Minibinder replacements against Immunity protein 42

The target was Immunity protein 42 from Flavobacteriaceae, possibly one domain of it: MIVGNKKSFAVEFTQSESNPKMGYGKVWIQNEFYGTKEDLIYFQGYLISLLDELINTKEIDFEFEKLSDSELFECFENKPNRDDYLIRGATFTDDFIAYGFEKNGDVNLIWKIRNDKEILFSDLIDYETEIKFCHTEKLEIENIKSELQEKNSL

The starting binder was: GRRRRRRRRRLRNLARLARNAIGEIRLFAADGDASDEAKAELAAEKLLLLLRRIRRVRERIREDQ

Here is the predicted structure of the unmutated complex.
């Protein structure tokens, strides 16, 4: 099932036959996906919690405004305040490292697949290794979260 | 040295993976509406995944010797 629009923001998920509170899911931002749909997760604790993490991203400090995508990623990796922007995610995002921040009402996500030979999920084997930089309106994420909880009982 | 730094990174990564798996198990276990069977199913899947990742870390440590 897909809630939202993959070209802007969407959640793709499949509820387990044994219990609808768990299943498989990932998010889509600007036609890029984040997470694996092959890891069994508790939806409310981890998929919905990821959406909350994105909604609550910190406003980016002015010192970073002129940096390119790759400069931002490297800055966050090396700065003492990188934890302020770190997106922790959950087990279904463990193969990624990600940073998030708010700018002008948009949630921005910068991530890459970890350079690790231990890829356990088939949907990540051919995942591109370059840094991804995507953004979407915070309101769109909030609306998708509400739809998931109200119409899909997540 | 270089060997010591690689080992420390692998152990920190393993600690992160374990924290996420155990955290998810604990959060679902606290869900008042979920059945014991569902909680056990999630716990088993998370622990099996974690064991696969631990075996890979051990293999990499052996390869570095």
């Amino acid at each position: 099932m897909i809630v939202g629009n993959k070209k802007s923001f969407a959640v793709e998920f499949t509820q387990s036959e044994s219990n609808p509170k768990m299943g498989y899911g990932k998010v889509w931002i600007q036609n890029e996906f984040y997470g694996t749909k092959e890891d069994l997760i508790y939806f409310q604790g981890y998929l919905i919690s990821l959406l909350d993490e994105l909604i609550n991203t910190k406003e980016i400090d002015f010192e970073f405004e002129k940096l390119s995508d790759s400069e931002l990623f490297e800055c966050f990796e090396n700065k003492p305040n990188r934890d302020d922007y770190l997106i922790r995610g959950a087990t279904f995002t463990d193969d990624f490292i990600a940073y998030g921040f708010e700018k002008n009402g948009d949630v921005n996500l910068i991530w890459k697949i970890r350079n690790d030979k231990e890829i356990l999920f088939s949907d990540l084997i051919d995942y591109e290794t370059e840094i991804k930089f995507c953004h979407t309106e915070k309101l769109e994420i909030e609306n998708i979260k509400s739809e998931l909880q109200e119409k899909n009982s997540l | 040295g270089r060997r010591r730094r690689r080992r420390r990174r692998r152990l920190r990564n393993l600690a992160r993976l374990a924290r996420n798996a155990i955290g998810e198990i604990r959060l679902f276990a606290a869900d008042g509406d979920a059945s014991d069977e569902a909680k056990a199913e999630l716990a088993a899947e998370k622990l099996l995944l974690l064991l696969r990742r631990i075996r890979r870390v051990r293999e990499r440590i052996r390869e570095d010797q």

All structures and changes in binding described here were predicted by computation, and none was confirmed by measurement.

The first trial made the replacements E24M+L42E+R60L in the starting binder, which served as the template. E24 had hydrogen-bonded to the target's T91 and Y42 backbone and lain against I41 and Y46. L42 had packed on the target's M22, L40 and I41, and R60 on the like-charged K117. By the model, the variant was far less likely to bind, and it had no reliable pose. Removing a polar anchor or pushing a carboxylate into a hydrophobic patch could each have been responsible.

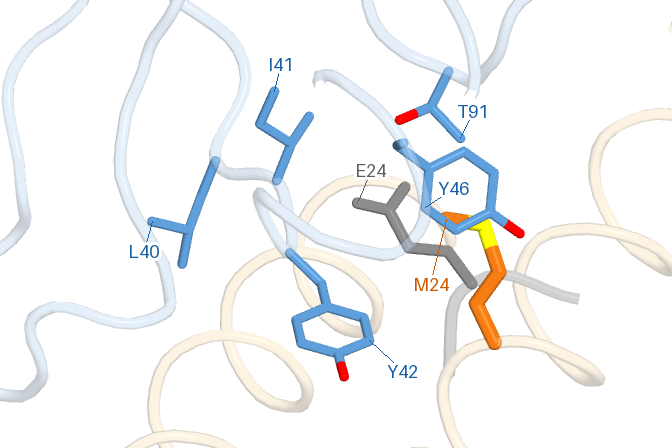
E24M laid onto the template's pose near the target's I41, Y42, Y46 and T91, with the old side chain gray, the new one orange and target residues blue. These views use one predicted model apiece and draw its polar contacts as dashes; the text goes by what most predictions agree on, which may be fewer bonds.

Trial 2, F28M, replaced a ring that rested on the target's K21, M22 and Y42. The predicted likelihood of binding hardly moved, and the template stayed. Methionine still reached M22 and Y42, although it left K21, as did the salt bridge from the binder's D33. A flexible hydrophobic side chain could apparently do most of the ring's work.

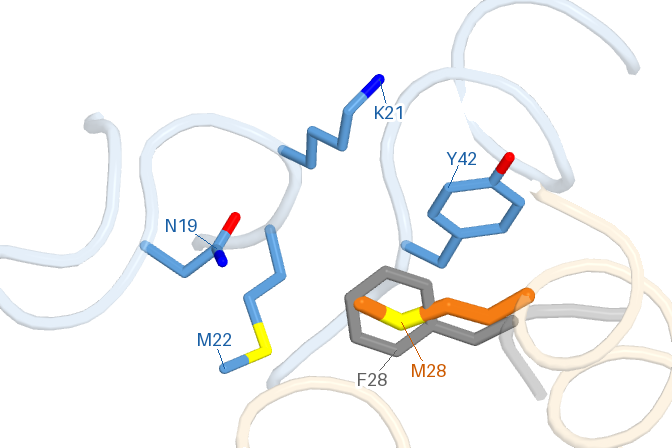
F28M with the target's K21, M22 and Y42.

L27S+F28H, in trial 3, changed that same ring along with the leucine that lay on the target's Y42 and Y46. The model judged binding much less likely and could not settle on a pose. Making both neighbors polar probably left too little nonpolar surface against Y42, though their separate effects were unknown.

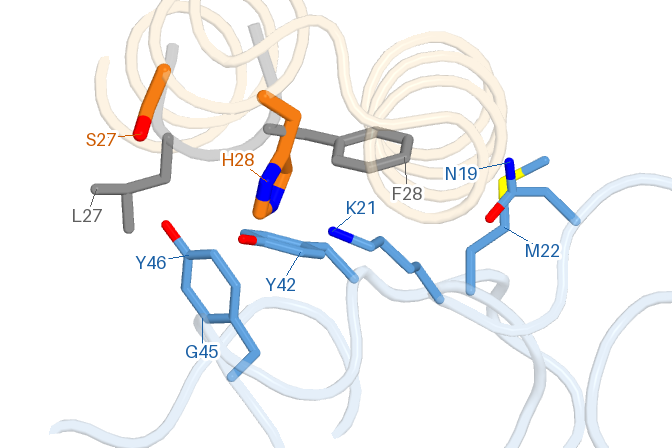
L27S+F28H laid onto the template's pose near the target's M22, Y42 and Y46.

Trial 4 was L42G+R52L+R56M, on the second helix. L42 had covered the target's M22, L40 and I41, while R52 had touched L120 and R56 had touched E118. This design came out far less likely to bind in the model, with no dependable placement. Glycine would strip the hydrophobic patch of its partner and could loosen the helix, making it a plausible but unproven culprit.

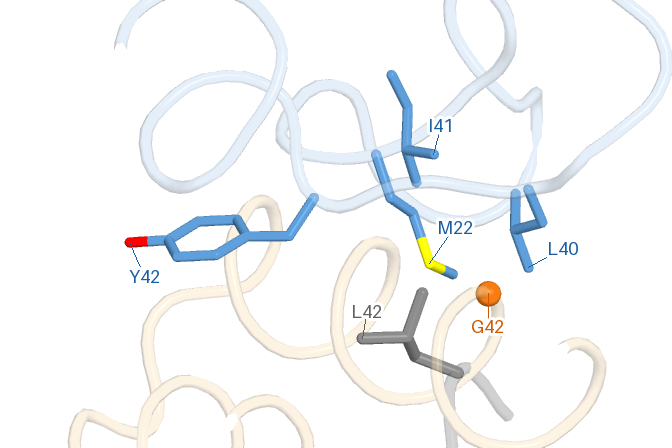
L42G laid onto the template's pose beside the target's M22, L40, I41 and Y42.

In trial 5, F28L+D31S altered the ring and a nearby loop aspartate. Both had touched the target's K21 and Y42, with D31 forming a salt bridge to the first and a hydrogen bond to the second. Predicted binding became much less likely, and no pose was convincing. Since position 28 had tolerated methionine, I suspected the lost carboxylate, but branched leucine might also have fitted poorly.

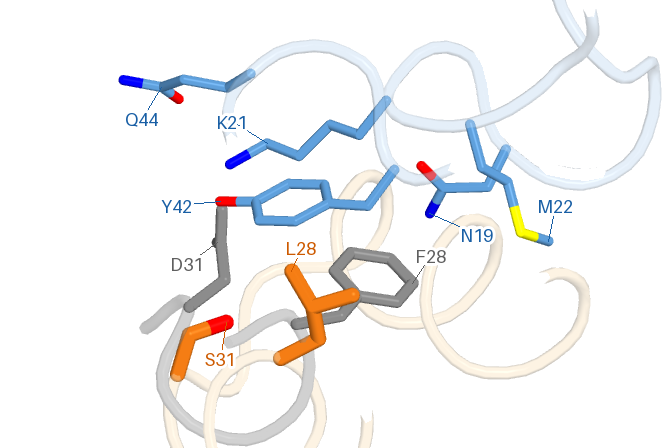
F28L+D31S laid onto the template's pose near the target's K21, M22 and Y42.

Trial 6 combined E24I+A34Q+K46I. E24 and K46 had both hydrogen-bonded to the target's T91, and K46 had also paired with D39 and bonded to the L40 backbone. A34 had only grazed the target's K21. The model found this variant far less likely to bind and could not place it with confidence. Isoleucine can make none of those side-chain bonds, which may explain the loss, although the glutamine could have contributed.

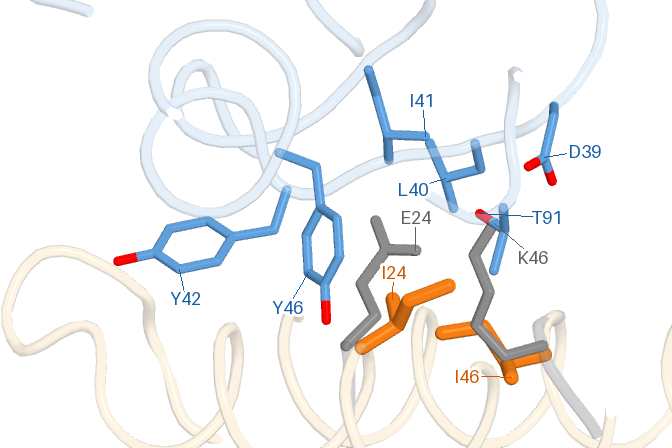
E24I+K46I laid onto the template's pose near the target's D39, L40, Y42 and T91.

A38L, in trial 7, enlarged an alanine that sat against the target's N19. The variant was less likely to bind, by the model. Leucine packed on M22 instead, and the binder's E24 lost its hold on I41 and its hydrogen bonds with Y42 and Y46. The extra bulk seemed to shift the binder, at a cost that new contacts, including a salt bridge from R10 to the target's E118, did not repay.

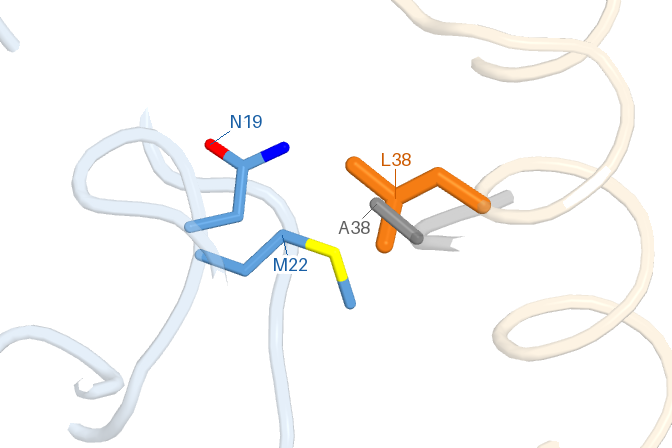
A38L with the target's N19 and M22.

Trial 8 made L42G+R56Y+R60W, replacing the leucine over the target's M22, L40 and I41 and the arginines beside E118 and K117. The computed chance of binding fell steeply, leaving no credible pose. Glycine at 42 was shared with trial 4, which strengthened the suspicion against it without clearing the new aromatic rings.

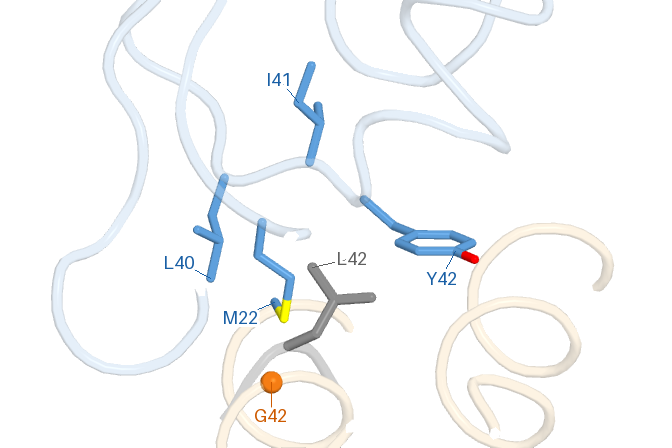
L42G with the target's M22, L40, I41 and Y42.

In trial 9, L17V shortened a first-helix side chain that packed on the target's D94. The model rated this design more likely to bind, and it became the template. Valine kept the D94 contact. Elsewhere, the binder's R10 formed a salt bridge with E118, and R56 reached L120 and the I119 backbone. The smaller residue may have let the helices settle closer to that loop, since the local contact did not explain the gain.

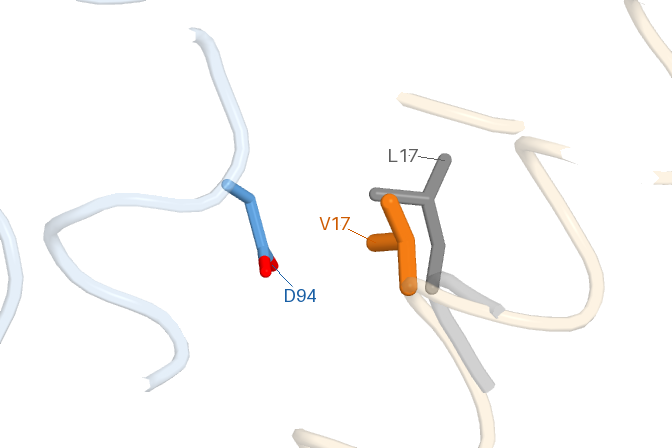
L17V with the target's D94.

Trial 10 was R16H+K46M. R16 had bound the target's D94 through a salt bridge and a backbone hydrogen bond, despite the like charge of R114 nearby. K46 had held the target's D39, L40 and T91. Binding was predicted to be far less likely, with no trustworthy pose. Methionine is neutral and histidine mostly so, and the target's aspartates probably missed their positive partners.

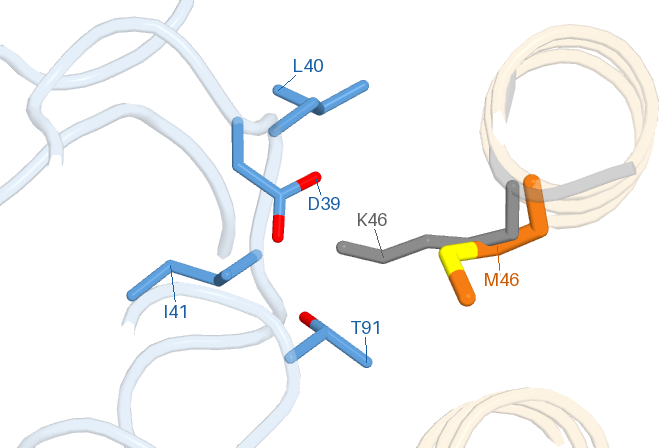
K46M laid onto the template's pose near the target's D39, L40 and T91.

G23R, in trial 11, added a long side chain where glycine had scarcely met the target's Y46. By the model, binding was about as likely as before, so the replacement was not kept. R23 packed on Y46 and hydrogen-bonded to it through its own backbone, while the binder's L27 lost touch with G45. There seemed to be room here, but little to gain by filling it.

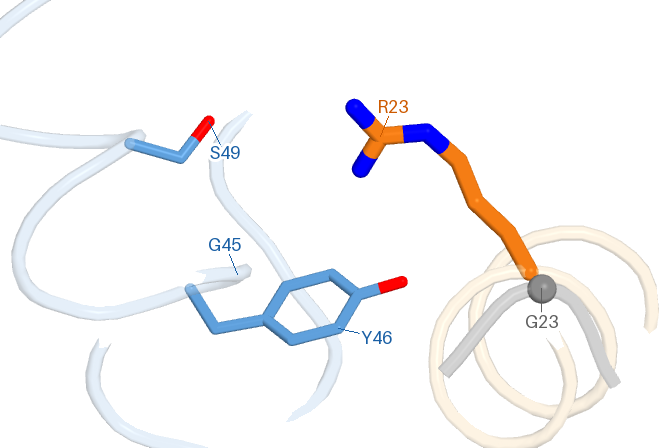
G23R with the target's G45, Y46 and S49.

Trial 12 paired A21Q+K46R. The binder's A21 had just brushed the target's T91, and K46 had linked T91 with D39 and L40. The pair was much less likely to bind in the model, which found no firm pose. Positive charge was preserved, so the broader arginine may not have fitted the lysine's site, or glutamine may have crowded T91.

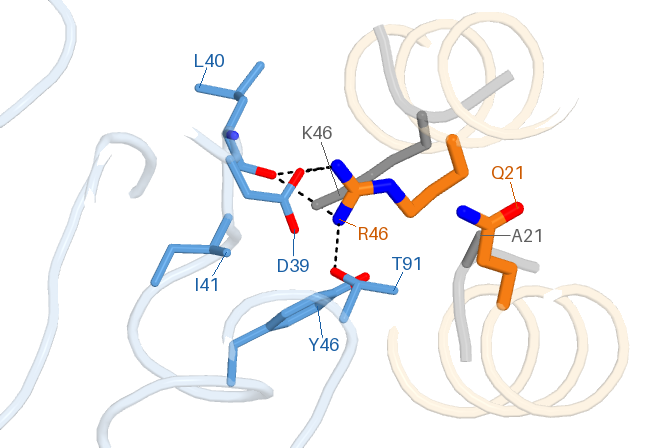
A21Q+K46R with the target's D39, L40 and T91.

Trial 13 brought together G23R+L42Y+R53Q. G23 had lain at the edge of the target's Y46 and L42 on M22, L40 and I41, while R53 had formed a salt bridge with D95 and packed on L120. The prediction was for far less likely binding, without a reliable pose. G23R had been harmless alone, which pointed toward one or both of the other replacements.

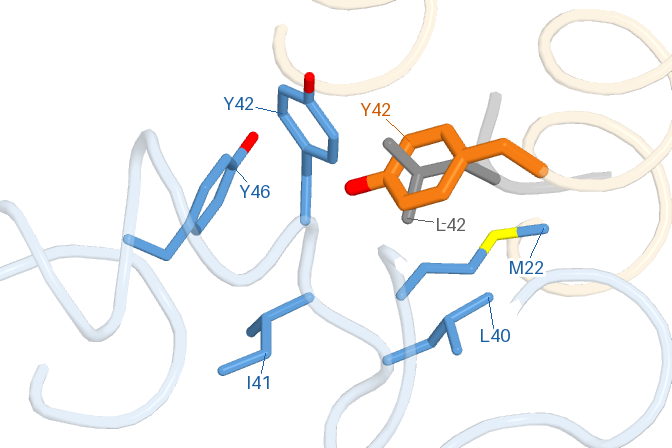
L42Y with the target's M22, L40, I41 and Y42.

Trial 14 made R53Q alone, at the arginine spanning the target's D95 and L120. The model put this variant far below the template in likelihood of binding. Glutamine still packed on L120 and found the E118 backbone, but the D95 salt bridge was gone, as was the bond from the binder's R56 to I119. New polar contacts from N13 and R60 did not compensate. The charge pair with D95 thus appeared important, and its loss could have accounted for trial 13.

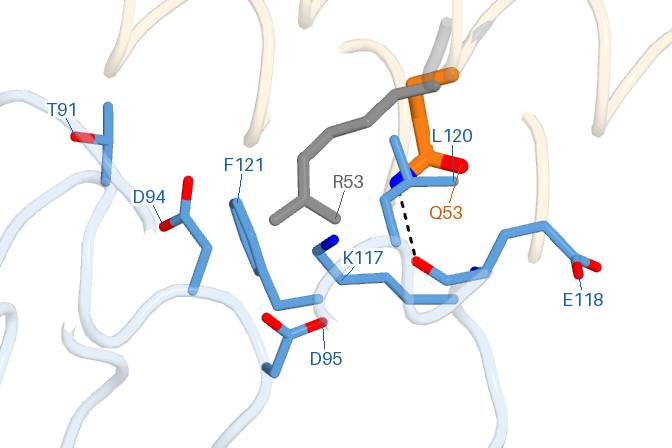
R53Q with the target's D95, E118 and L120.

In trial 15, N20Y+L27D replaced an asparagine hydrogen-bonded to the target's D94 and a leucine resting on Y42 and G45. Together they made binding more likely, by the model, and both entered the template. Y20 spread over the target's G89, A90 and D94, and D27 stayed against Y42 while hydrogen-bonding to Y46. The binder's R9 and N13 also engaged the D116 and K117 loop, although the salt bridge from R10 to E118 lapsed. A ring suits the flat surface that glycine and alanine offer, and a carboxylate suits a tyrosine hydroxyl, so either could have helped.

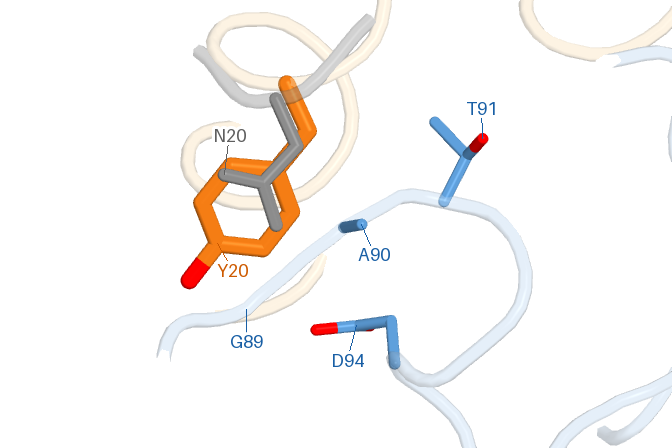
N20Y with the target's G89, A90, T91 and D94.

Trial 16, A34R, changed a loop alanine that now made only slight contact with the target's N19. The modelled likelihood of binding dropped sharply, and no pose held up. So light a contact did not explain this. Arginine may have been crowded, been repelled by the target's nearby K21, or disturbed the turn between the helices.

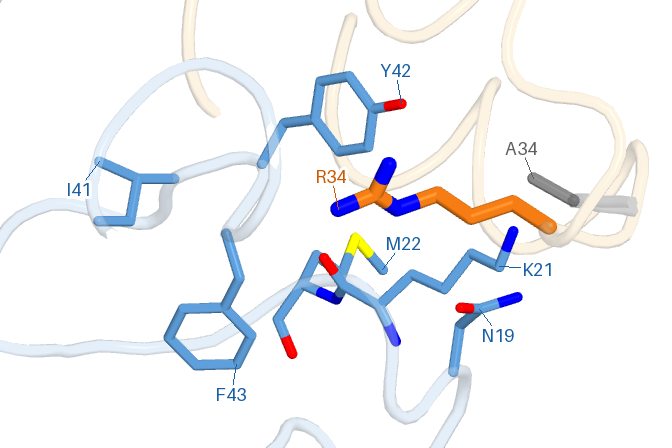
A34R laid onto the template's pose near the target's N19, K21 and M22.

Trial 17 was L42Y+R56L+R60Q. L42 had packed on the target's M22, L40 and I41. Both arginines had formed salt bridges with E118, and R56 had also touched L120. The model made this design more likely to bind, and all three replacements were carried forward. The binder's new Y42 kept the leucine's contacts and reached the target's Y42, hydrogen-bonding to its backbone. The binder's E24 gave up that backbone and drew closer to T91. L56 lay on E118 and L120, Q60 touched E118, and R10 regained its salt bridge there. Tyrosine's combination of packing and hydrogen bonding was an attractive explanation, but it was never tested alone.

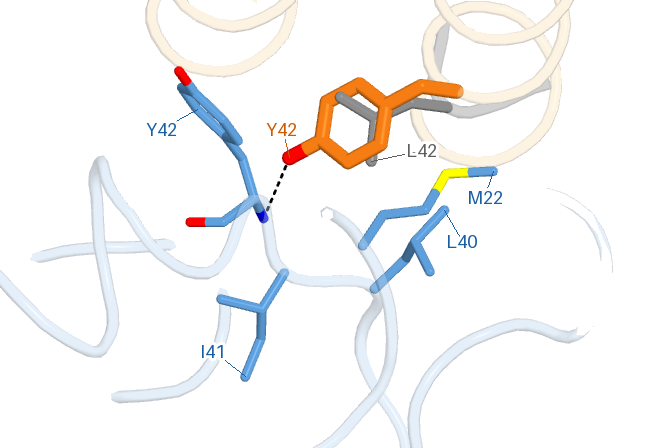
L42Y with the target's M22, L40, I41 and Y42.

E63A, in trial 18, changed a glutamate near the binder's C terminus that had no lasting contact with the target. Binding was predicted to be about equally likely, and the template was retained. Alanine made no steady contact either, as would be expected outside the interface.

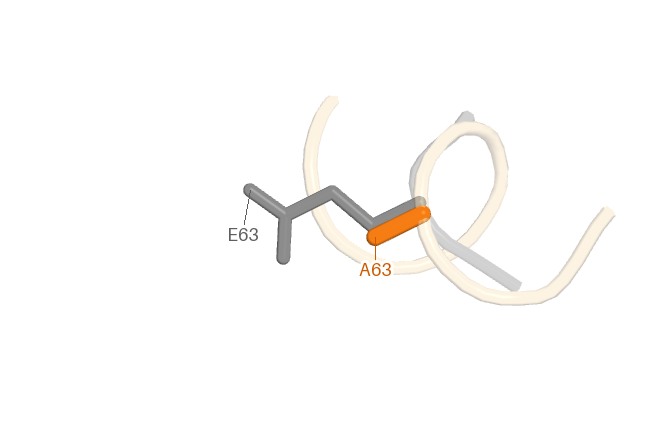
E63A, with no target residue close enough to be drawn.

Trial 19 made R53Q+L56A. R53 had paired with the target's D95, bonded to the E118 backbone and packed on L120, and L56 had covered E118 and L120. By the model, the result was far less likely to bind, and its pose was uncertain. This agreed with the earlier cost of R53Q, so the effect of trimming L56 could not be separated.

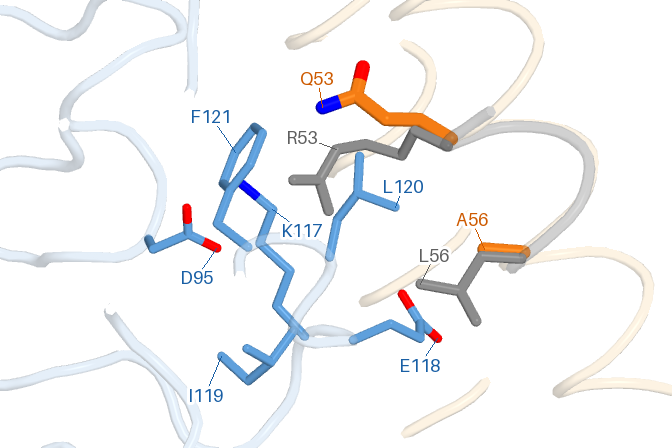
R53Q+L56A laid onto the template's pose near the target's D95, E118 and L120.

The best design overall came from trial 17 and carried L17V+N20Y+L27D+L42Y+R56L+R60Q. It had a confidently predicted interface and was, by the model, far more likely to bind than the starting binder.

Its sequence was: GRRRRRRRRRLRNLARVARYAIGEIRDFAADGDASDEAKAEYAAEKLLLLLRRIRLVREQIREDQ

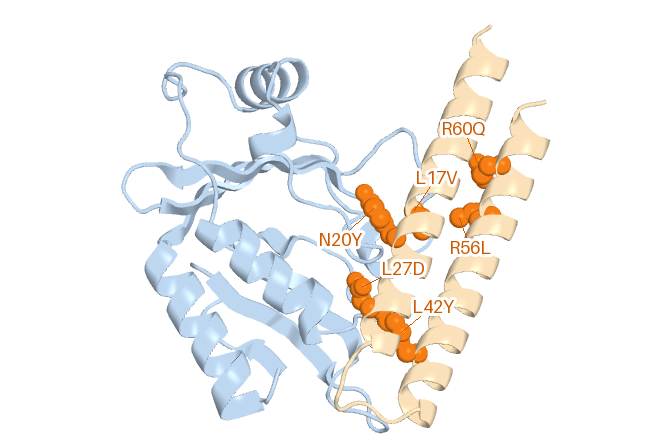
The final complex, with the target pale blue, the binder pale orange and the side chains that differ from the start as orange spheres.

The predictions favored a binder that met the target's aspartates with positive side chains. The clearest case was arginine at binder position 53, against D95. Lysine at 46 against D39, arginine at 16 against D94, glutamate at 24 against T91 and aspartate at 31 against K21 also looked worth keeping, although they were changed only in combinations.

For packing, the model favored a large side chain at binder position 42 over the target's M22, L40 and I41, with tyrosine in the best design, and phenylalanine or methionine at 28 against the target's Y42. Valine was preferred to leucine at 17. Tyrosine at 20 over the target's G89 and A90 was favored together with aspartate at 27 beside Y46. Near the target's E118 and L120, positions 56 and 60 could be neutral, at least alongside tyrosine at 42.

The predictions argued against removing the charge at binder position 53 and against enlarging the alanines at 34 and 38. Less directly, they disfavored glycine or glutamate at 42 and hydrophobic replacements at 24 and 46. The changes tried at 23 and 63 offered no predicted benefit.